# Shaping a minibinder for a bacterial mRNA interferase

One arginine, projecting from a strand of a bacterial mRNA interferase, meets aliphatic, aromatic and acidic side chains of a 74-residue minibinder. It can do so because arginine pairs a hydrocarbon stem with a charged tip.

The target sequence: MFKRGSVYLAKTRPVLIIQTDLLNATQHTTVTILPLTTQLIDNSYPLRYRLKKREKLQQTSEILCDQIRTIDINRLATQAIATLTQQELYEVEEQVKILLDFS

The starting binder: NELVEKLEPLYRRQYNRSMRAQKREMKKKAKAGDKEGAAILKALESLDPEETFRDDFEILLDFLDEDEIEARVQ

Modelled complex:
């Protein structure tokens, strides 16, 4: 099952799943994600969130909080390469809320 | 790839227009006291234009198939 808050490879591009696990548990045919990049830009809040390397994510990366996409689940590798902590996921969510103009 | 080479200048023109428009709008919001607009403006002004374009174009290509690229260059 794909998990909210975990990073997967979409072919070669790491992506963070931000879709609710309520949908992920039903094998929903699409998934909502944010892409990651290894090109780091200081002072890019709220557009980007810096995520330190961990697990199989071998380079410190930035989550592109303004580049939300919905993709076919068949584009994703089935194993996560990294997982955000609850605090990290919360911080990403707060940046997405700013960029989507949610309260 | 010939389709990618044709797409790049089209996307660069669109990207440059979009970046100018975003900065213009966020400057208006910052002047009006919008704190979120000011933060976004500061972030936009910190971006390296060429590096960010290259990165954004590569990410775009990661999510398009050949038919979608062809449609965009037509």
């Amino acid at each position: 099952m794909f998990k909210r808050g975990s990073v997967y490879l979409a072919k070669t591009r790491p992506v963070l799943i931000i879709q609710t696990d309520l949908l992920n548990a039903t094998q929903h045919t699409t998934v909502t994600i944010l892409p990651l990049t290894t090109q780091l830009i200081d002072n890019s809040y709220p557009l980007r969130y810096r995520l330190k390397k961990r697990e199989k994510l071998q380079q410190t990366s930035e989550i592109l909080c303004d580049q939300i996409r919905t993709i076919d689940i068949n584009r994703l590798a089935t194993q996560a390469i990294a997982t955000l902590t609850q605090q990290e996921l919360y911080e990403v969510e707060e940046q997405v809320k700013i960029l989507l103009d949610f309260s | 790839n010939e389709l990618v080479e044709k797409l790049e200048p089209l996307y660069r023109r669109q990207y440059n227009r979009s970046m100018r428009a975003q900065k213009r709008e966020m400057k208006k919001k910052a002047k009006a006291g919008d704190k979120e607009g000011a933060a976004i403006l500061k972030a936009l002004e910190s971006l390296d234009p060429e590096e960010t374009f290259r990165d954004d174009f590569e990410i775009l290509l990661d999510f398009l198939d050949e038919d979608e690229i062809e449609a965009r260059v037509q």

That arginine is target R13. The binder's third helix covers it and the neighboring strands, while the second helix lies along a target loop and reaches toward the target's C-terminus. Each variant is made from the parent sequence, meaning the best design so far. All structures and outcomes here are computed predictions, plausible but untested.

## 1. L60->E

Binder L60, on the third helix, only grazes target R69. What happens to binding with glutamate here? It likely goes up.

E60 forms a salt bridge with R69, which probably makes better use of a positive neighbor than leucine can. The replacement joins the parent sequence.

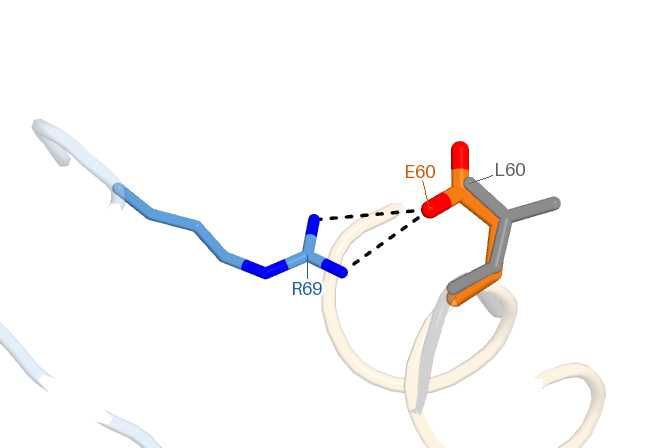
L60->E beside target R69, with the old side chain gray, the new one orange and the target blue. Throughout, dashed lines are the polar contacts of just the one model drawn; the text goes by what most predictions agree on, which may be fewer bonds.

## 2. E51->R

Binder E51 has a backbone hydrogen bond with target Q39. Would the E51->R variant bind less well than the parent sequence? No, it is predicted to bind about as well.

R51 merely brushes target Q39 and L40, suggesting that neither that bond nor the negative charge is essential. The parent sequence stays.

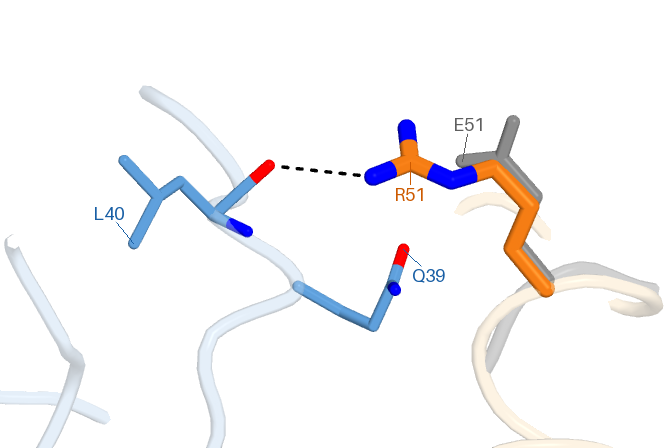
E51->R near target Q39 and L40.

## 3. A43->G

Binder A43, on the second helix, nestles against target S44 and L47. Does A43->G make the association less stable? No, modelled stability is about the same.

Glycine makes only faint contact with the loop, so the methyl group seems to add little. Alanine stays.

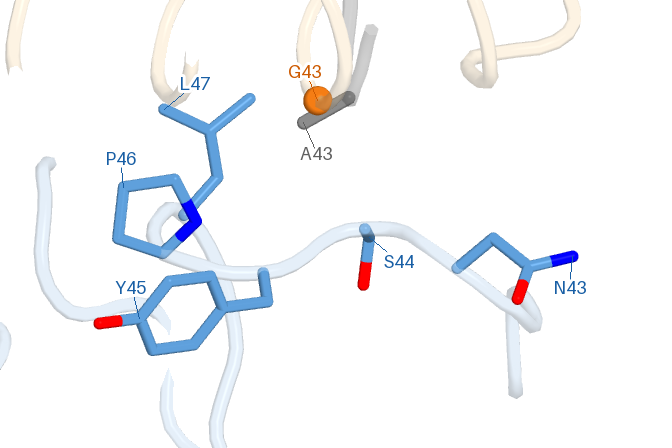
A43->G against the target loop from N43 to L47.

## 4. E51->P, D55->R and E58->R

On the binder's third helix, E51 bonds to target Q39 and E58 skims target R13. Between them, D55 touches Q39, hydrogen-bonds to target T37 and pairs with target R48. What happens to binding when all three acids go? It likely goes down.

P51 loses the backbone bond and R58 remains marginal. R55 rests against target T37, Q39 and L64 but brings positive charge near R48. Repulsion is plausible, though no replacement is isolated.

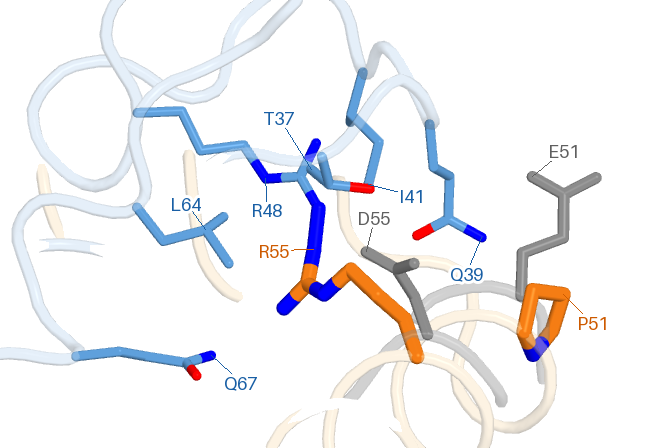
D55->R and E51->P near target T37, Q39, R48 and L64.

## 5. L44->E, I59->V and L64->I

Binder L44 leans on target L47, binder I59 sits against target R13 and P35, and binder L64 has no lasting contact. Would this variant bind less well? Yes, far less well, the model predicts.

V59 keeps its partners and I64 grazes target R75, but E44 nearly loses target L47. Putting a charge at a hydrophobic contact is one possible cause.

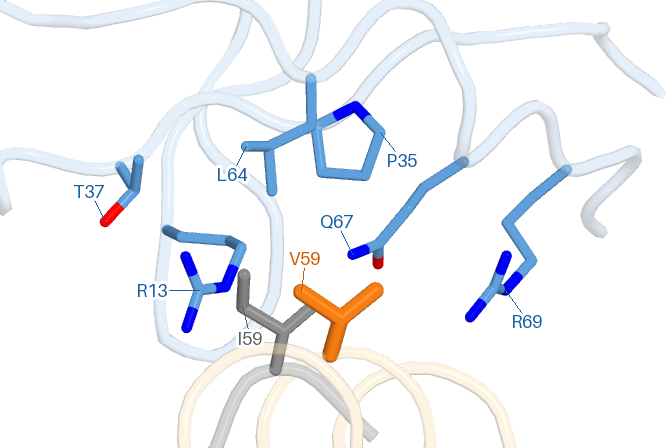
I59->V with target R13, P35 and their neighbors.

## 6. I40->M, S46->Y and D55->T

Binder I40 contacts target P46 and L99, binder S46 hydrogen-bonds to the backbone of target N43, and binder D55 engages target T37, Q39 and R48. Do these replacements make the association less stable? Yes, predicted stability falls sharply.

M40 keeps the same neighbors. Y46 touches N43 without the hydrogen bond, and T55 bonds to Q39 instead of T37 and loses the salt bridge. These polar losses may share the blame.

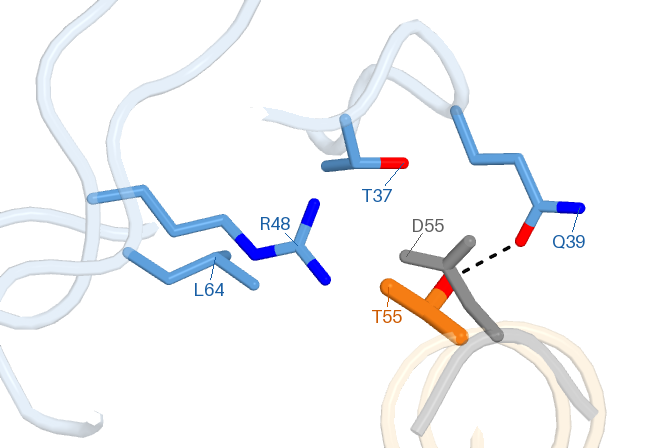
D55->T among target T37, Q39, R48 and L64.

## 7. E36->R, S46->Q and E51->D

Binder E36 lies against target I98, close to the similarly negative D101. Binder S46 and E51 bond to target N43 and Q39, respectively. What happens to binding in this variant? It likely rises.

R36 keeps the I98 contact, forms a salt bridge with D101 and hydrogen-bonds to the backbone of target F102. Q46 touches N43 without bonding, D51 retains the backbone bond, and binder D55 loses its bridge to target R48. Turning repulsion into attraction is an appealing explanation, but the gain belongs to the set. All three enter the parent sequence.

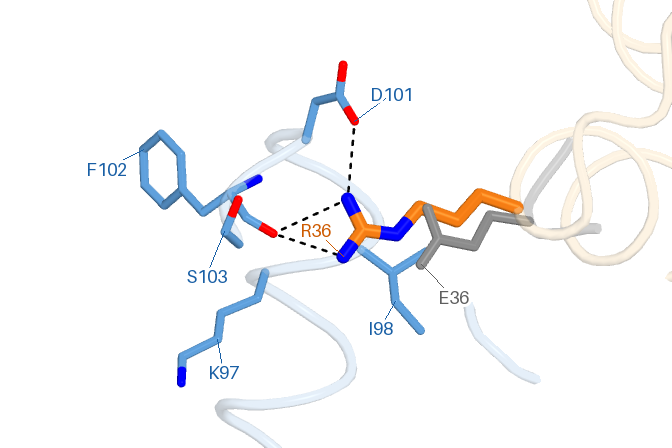
E36->R beside target I98, D101 and F102.

## 8. R36->Y, A39->M and A43->E

Binder R36 holds target I98, D101 and F102, binder A39 skims target Y45 and P46, and binder A43 meets target S44 and L47. Would this variant bind less well? Yes, much weaker binding is expected.

Y36 retains only I98. M39 settles against Y45 and E43 stays against the loop, but neighboring binder residues lose contacts. Lost charge pairing and crowding could both contribute.

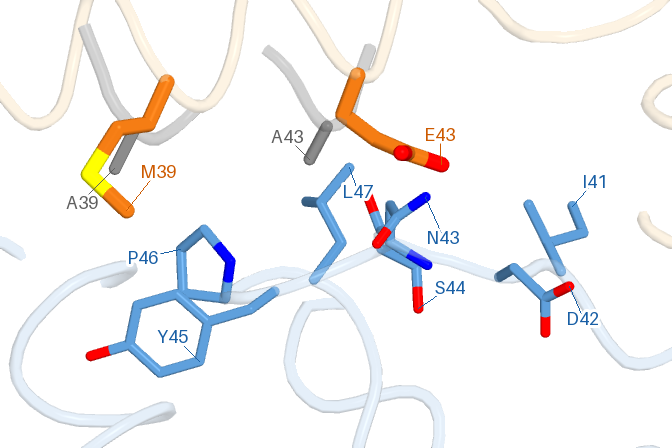
A43->E and A39->M along target S44, Y45, P46 and L47.

## 9. A43->I

Binder A43 offers target S44 and L47 just a methyl group. Does isoleucine make the association less stable? Yes, far less stable in the model.

I43 reaches the same residues, but binder R36 slips off target I98 and F102, and binder I40 leaves target P46. Since glycine is tolerated, the likely problem is bulk displacing the helix.

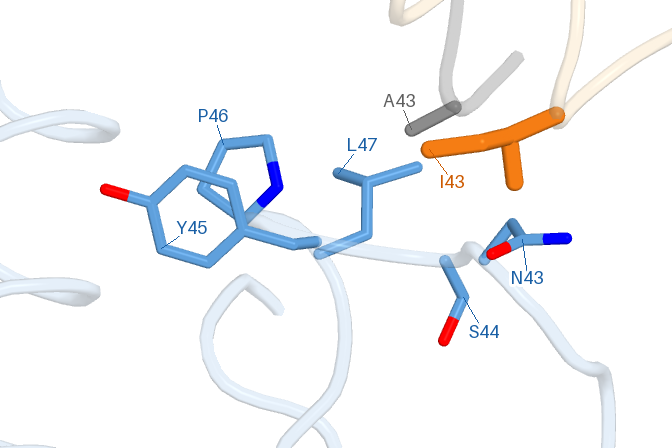
A43->I facing target S44 and L47.

## 10. A43->M, L44->Y and I59->Q

Binder A43 and L44 share target L47, while binder I59 covers target R13 and P35. What happens to binding when all three change? It likely drops steeply.

The model cannot place this binder reliably, so contacts offer no explanation.

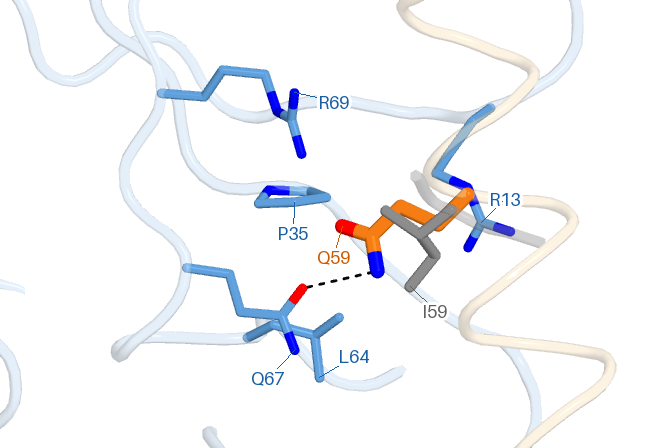
I59->Q with target R13, P35 and nearby residues.

## 11. A39->S

Binder A39 sits at the fringe of target Y45 and P46. Would the A39->S variant bind less well? No, it is predicted to bind better.

Serine adds a hydroxyl but touches the same residues just as lightly, leaving the gain unexplained. S39 joins the parent sequence.

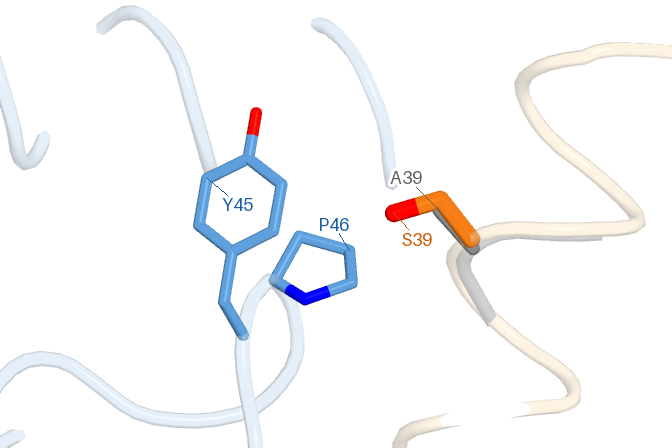
A39->S next to target Y45 and P46.

## 12. L44->F, E58->Q and D67->E

Binder L44 contacts target L47, binder E58 grazes target R13, and D67, on the binder's fourth helix, has no steady partner. Do these replacements make the association less stable? Yes, computed stability declines.

The contacts look much as before and do not reveal why.

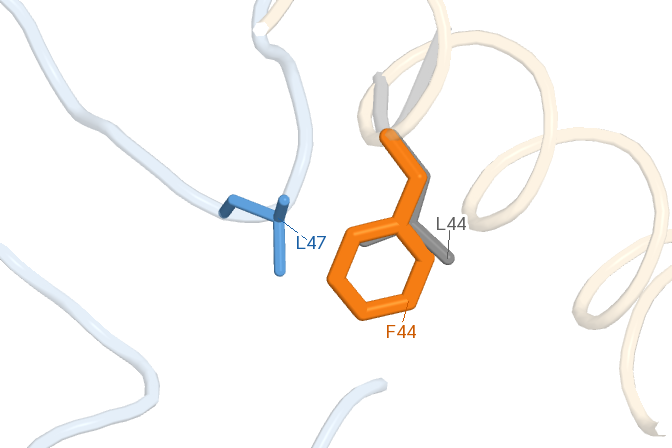
L44->F beside target L47.

## 13. K23->I, L44->F and E70->K

Binder K23 and E70 lie outside the interface, while L44 meets target L47. What happens to binding in this variant? It likely falls a long way.

F44 still meets that leucine, but binder F63 loses target V15 and P35, hinting at a shift across the interface. This variant alone cannot identify the cause.

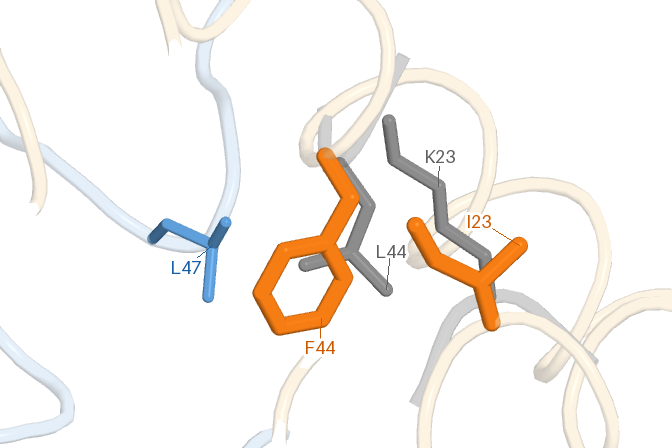
L44->F and K23->I, with target L47.

## 14. L44->F

Now only binder L44, the partner of target L47, changes. Would the L44->F variant bind less well? Yes, the prediction is far weaker binding.

F44 keeps the local contact, and binder F63 again loses target V15 and P35. Phenylalanine alone is enough for the loss, perhaps because its ring alters how the whole binder sits.

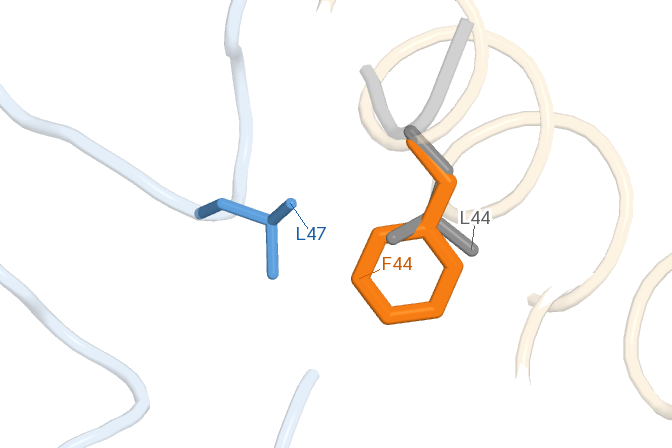
The single replacement L44->F against target L47.

## 15. L44->I

Isoleucine matches the size of binder L44, which rests on target L47, but branches closer to the backbone. Does it make the association less stable? Yes, predicted stability is much lower.

I44 hardly reaches the target leucine, and binder R36 and I40 shed contacts too. Taken with phenylalanine, this suggests that leucine's shape matters beyond its hydrophobicity.

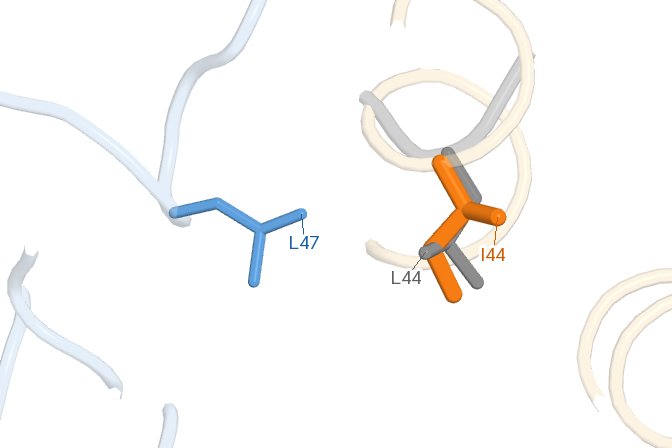
L44->I opposite target L47.

## 16. E68->D

Binder E68, on the fourth helix, makes no sustained target contact. What happens to binding when it shortens to aspartate? It likely goes down.

D68 has no partner either. Contacts around target R13 rearrange, but the link to this replacement is unclear.

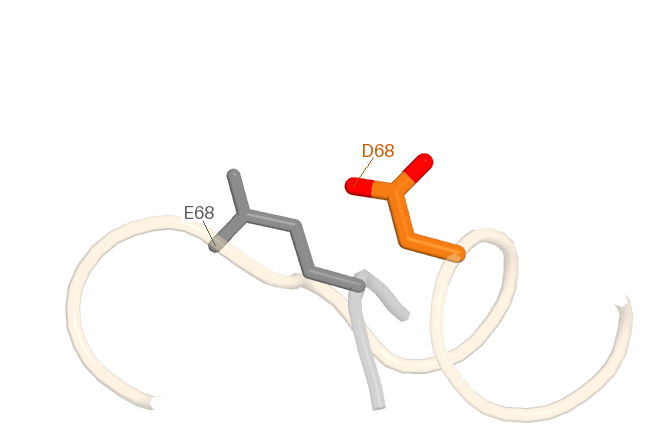
E68->D, with no target residue close enough to draw.

## 17. Q46->L

Binder Q46 lies against target N43. Would the Q46->L variant bind less well? Yes, it is expected to bind far less well.

L46 still touches N43, while binder D51 loses its backbone bond with target Q39. The asparagine may prefer a polar neighbor such as glutamine or serine.

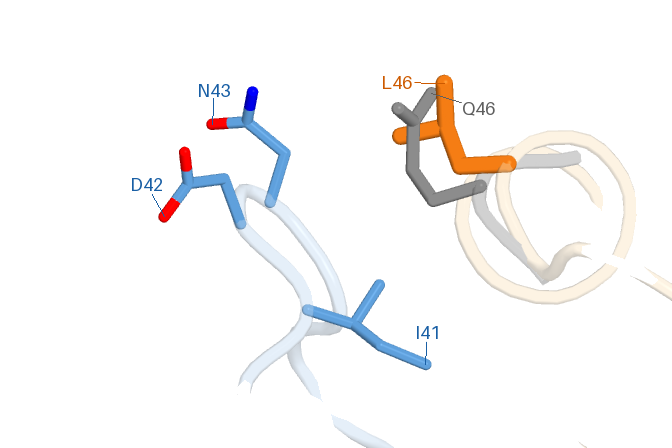
Q46->L near target I41, D42 and N43.

## 18. R36->H

Binder R36 spans target I98, D101 and F102. Does R36->H make the association less stable? Yes, modelled stability drops greatly.

Like tyrosine, histidine keeps only I98, and binder D62 and F63 also lose contacts. Shorter and mostly uncharged, it probably cannot supply the polar interactions of arginine's tip.

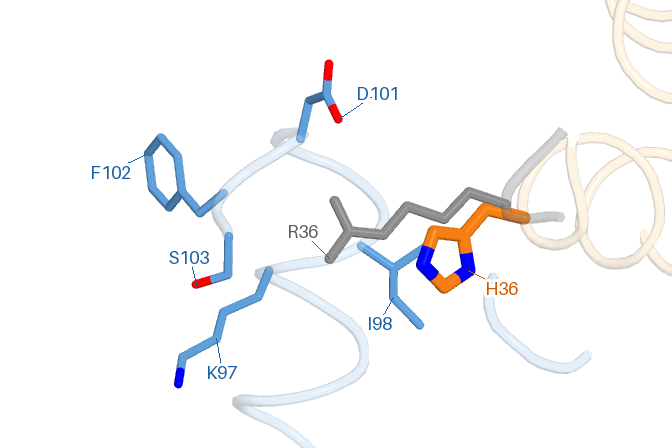
R36->H beside target I98, D101 and F102.

## 19. F63->Y

Binder F63 sits among target R13, V15, P35, R69 and I71. What happens to binding when its ring gains a hydroxyl? It likely weakens.

Y63 retains only R69 and I71. A hydroxyl is costly to bury without a partner, which may move the ring away from nonpolar V15 and P35.

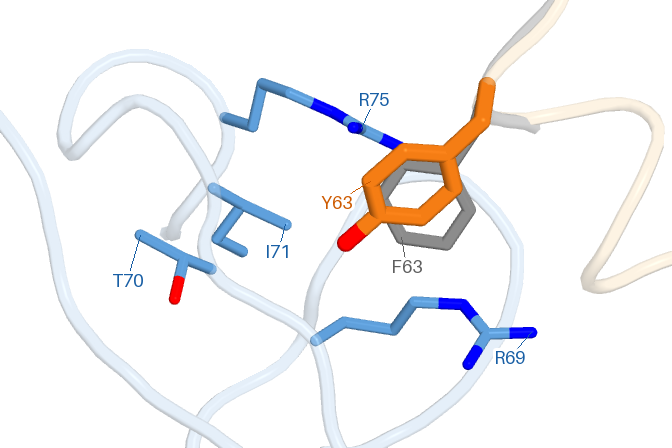
F63->Y near target R69 and I71, with the old binder laid onto the new pose.

## What this target wants from a binder

The best design overall: NELVEKLEPLYRRQYNRSMRAQKREMKKKAKAGDKRGASILKALEQLDPEDTFRDDFEIELDFLDEDEIEARVQ

It carries E36->R, A39->S, S46->Q, E51->D and L60->E. Its interface is confidently modelled, and its predicted binding is far better than the starting binder's.

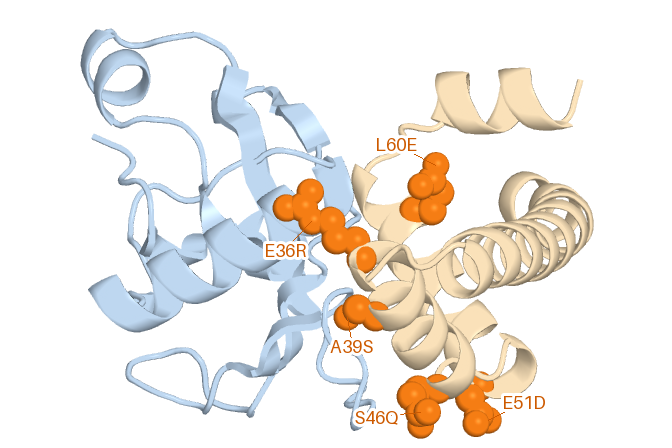
The final complex, with the target pale blue, the binder pale orange and the changed side chains as orange spheres.

The predictions favor complementary charges on both contact helices: arginine at binder position 36 for target D101 and the F102 backbone, and glutamate at 60 for target R69. Binder D55, D56 and D62 add polar links to target T37, Q67 and R13, respectively, though none is tested alone.

For nonpolar contacts, they favor leucine at binder position 44 against target L47, and phenylalanine at 63 over the target's strands. Binder I40 and I59 cover target P46 and P35, respectively, but are only varied in combinations. Along the target loop, the binder fares best with serine at 39, a tiny residue at 43 and polar glutamine at 46.

The predictions argue against bulk at binder position 43, phenylalanine or isoleucine at 44, leucine at 46, histidine at 36, tyrosine at 63 and, less certainly, positive charge at 55.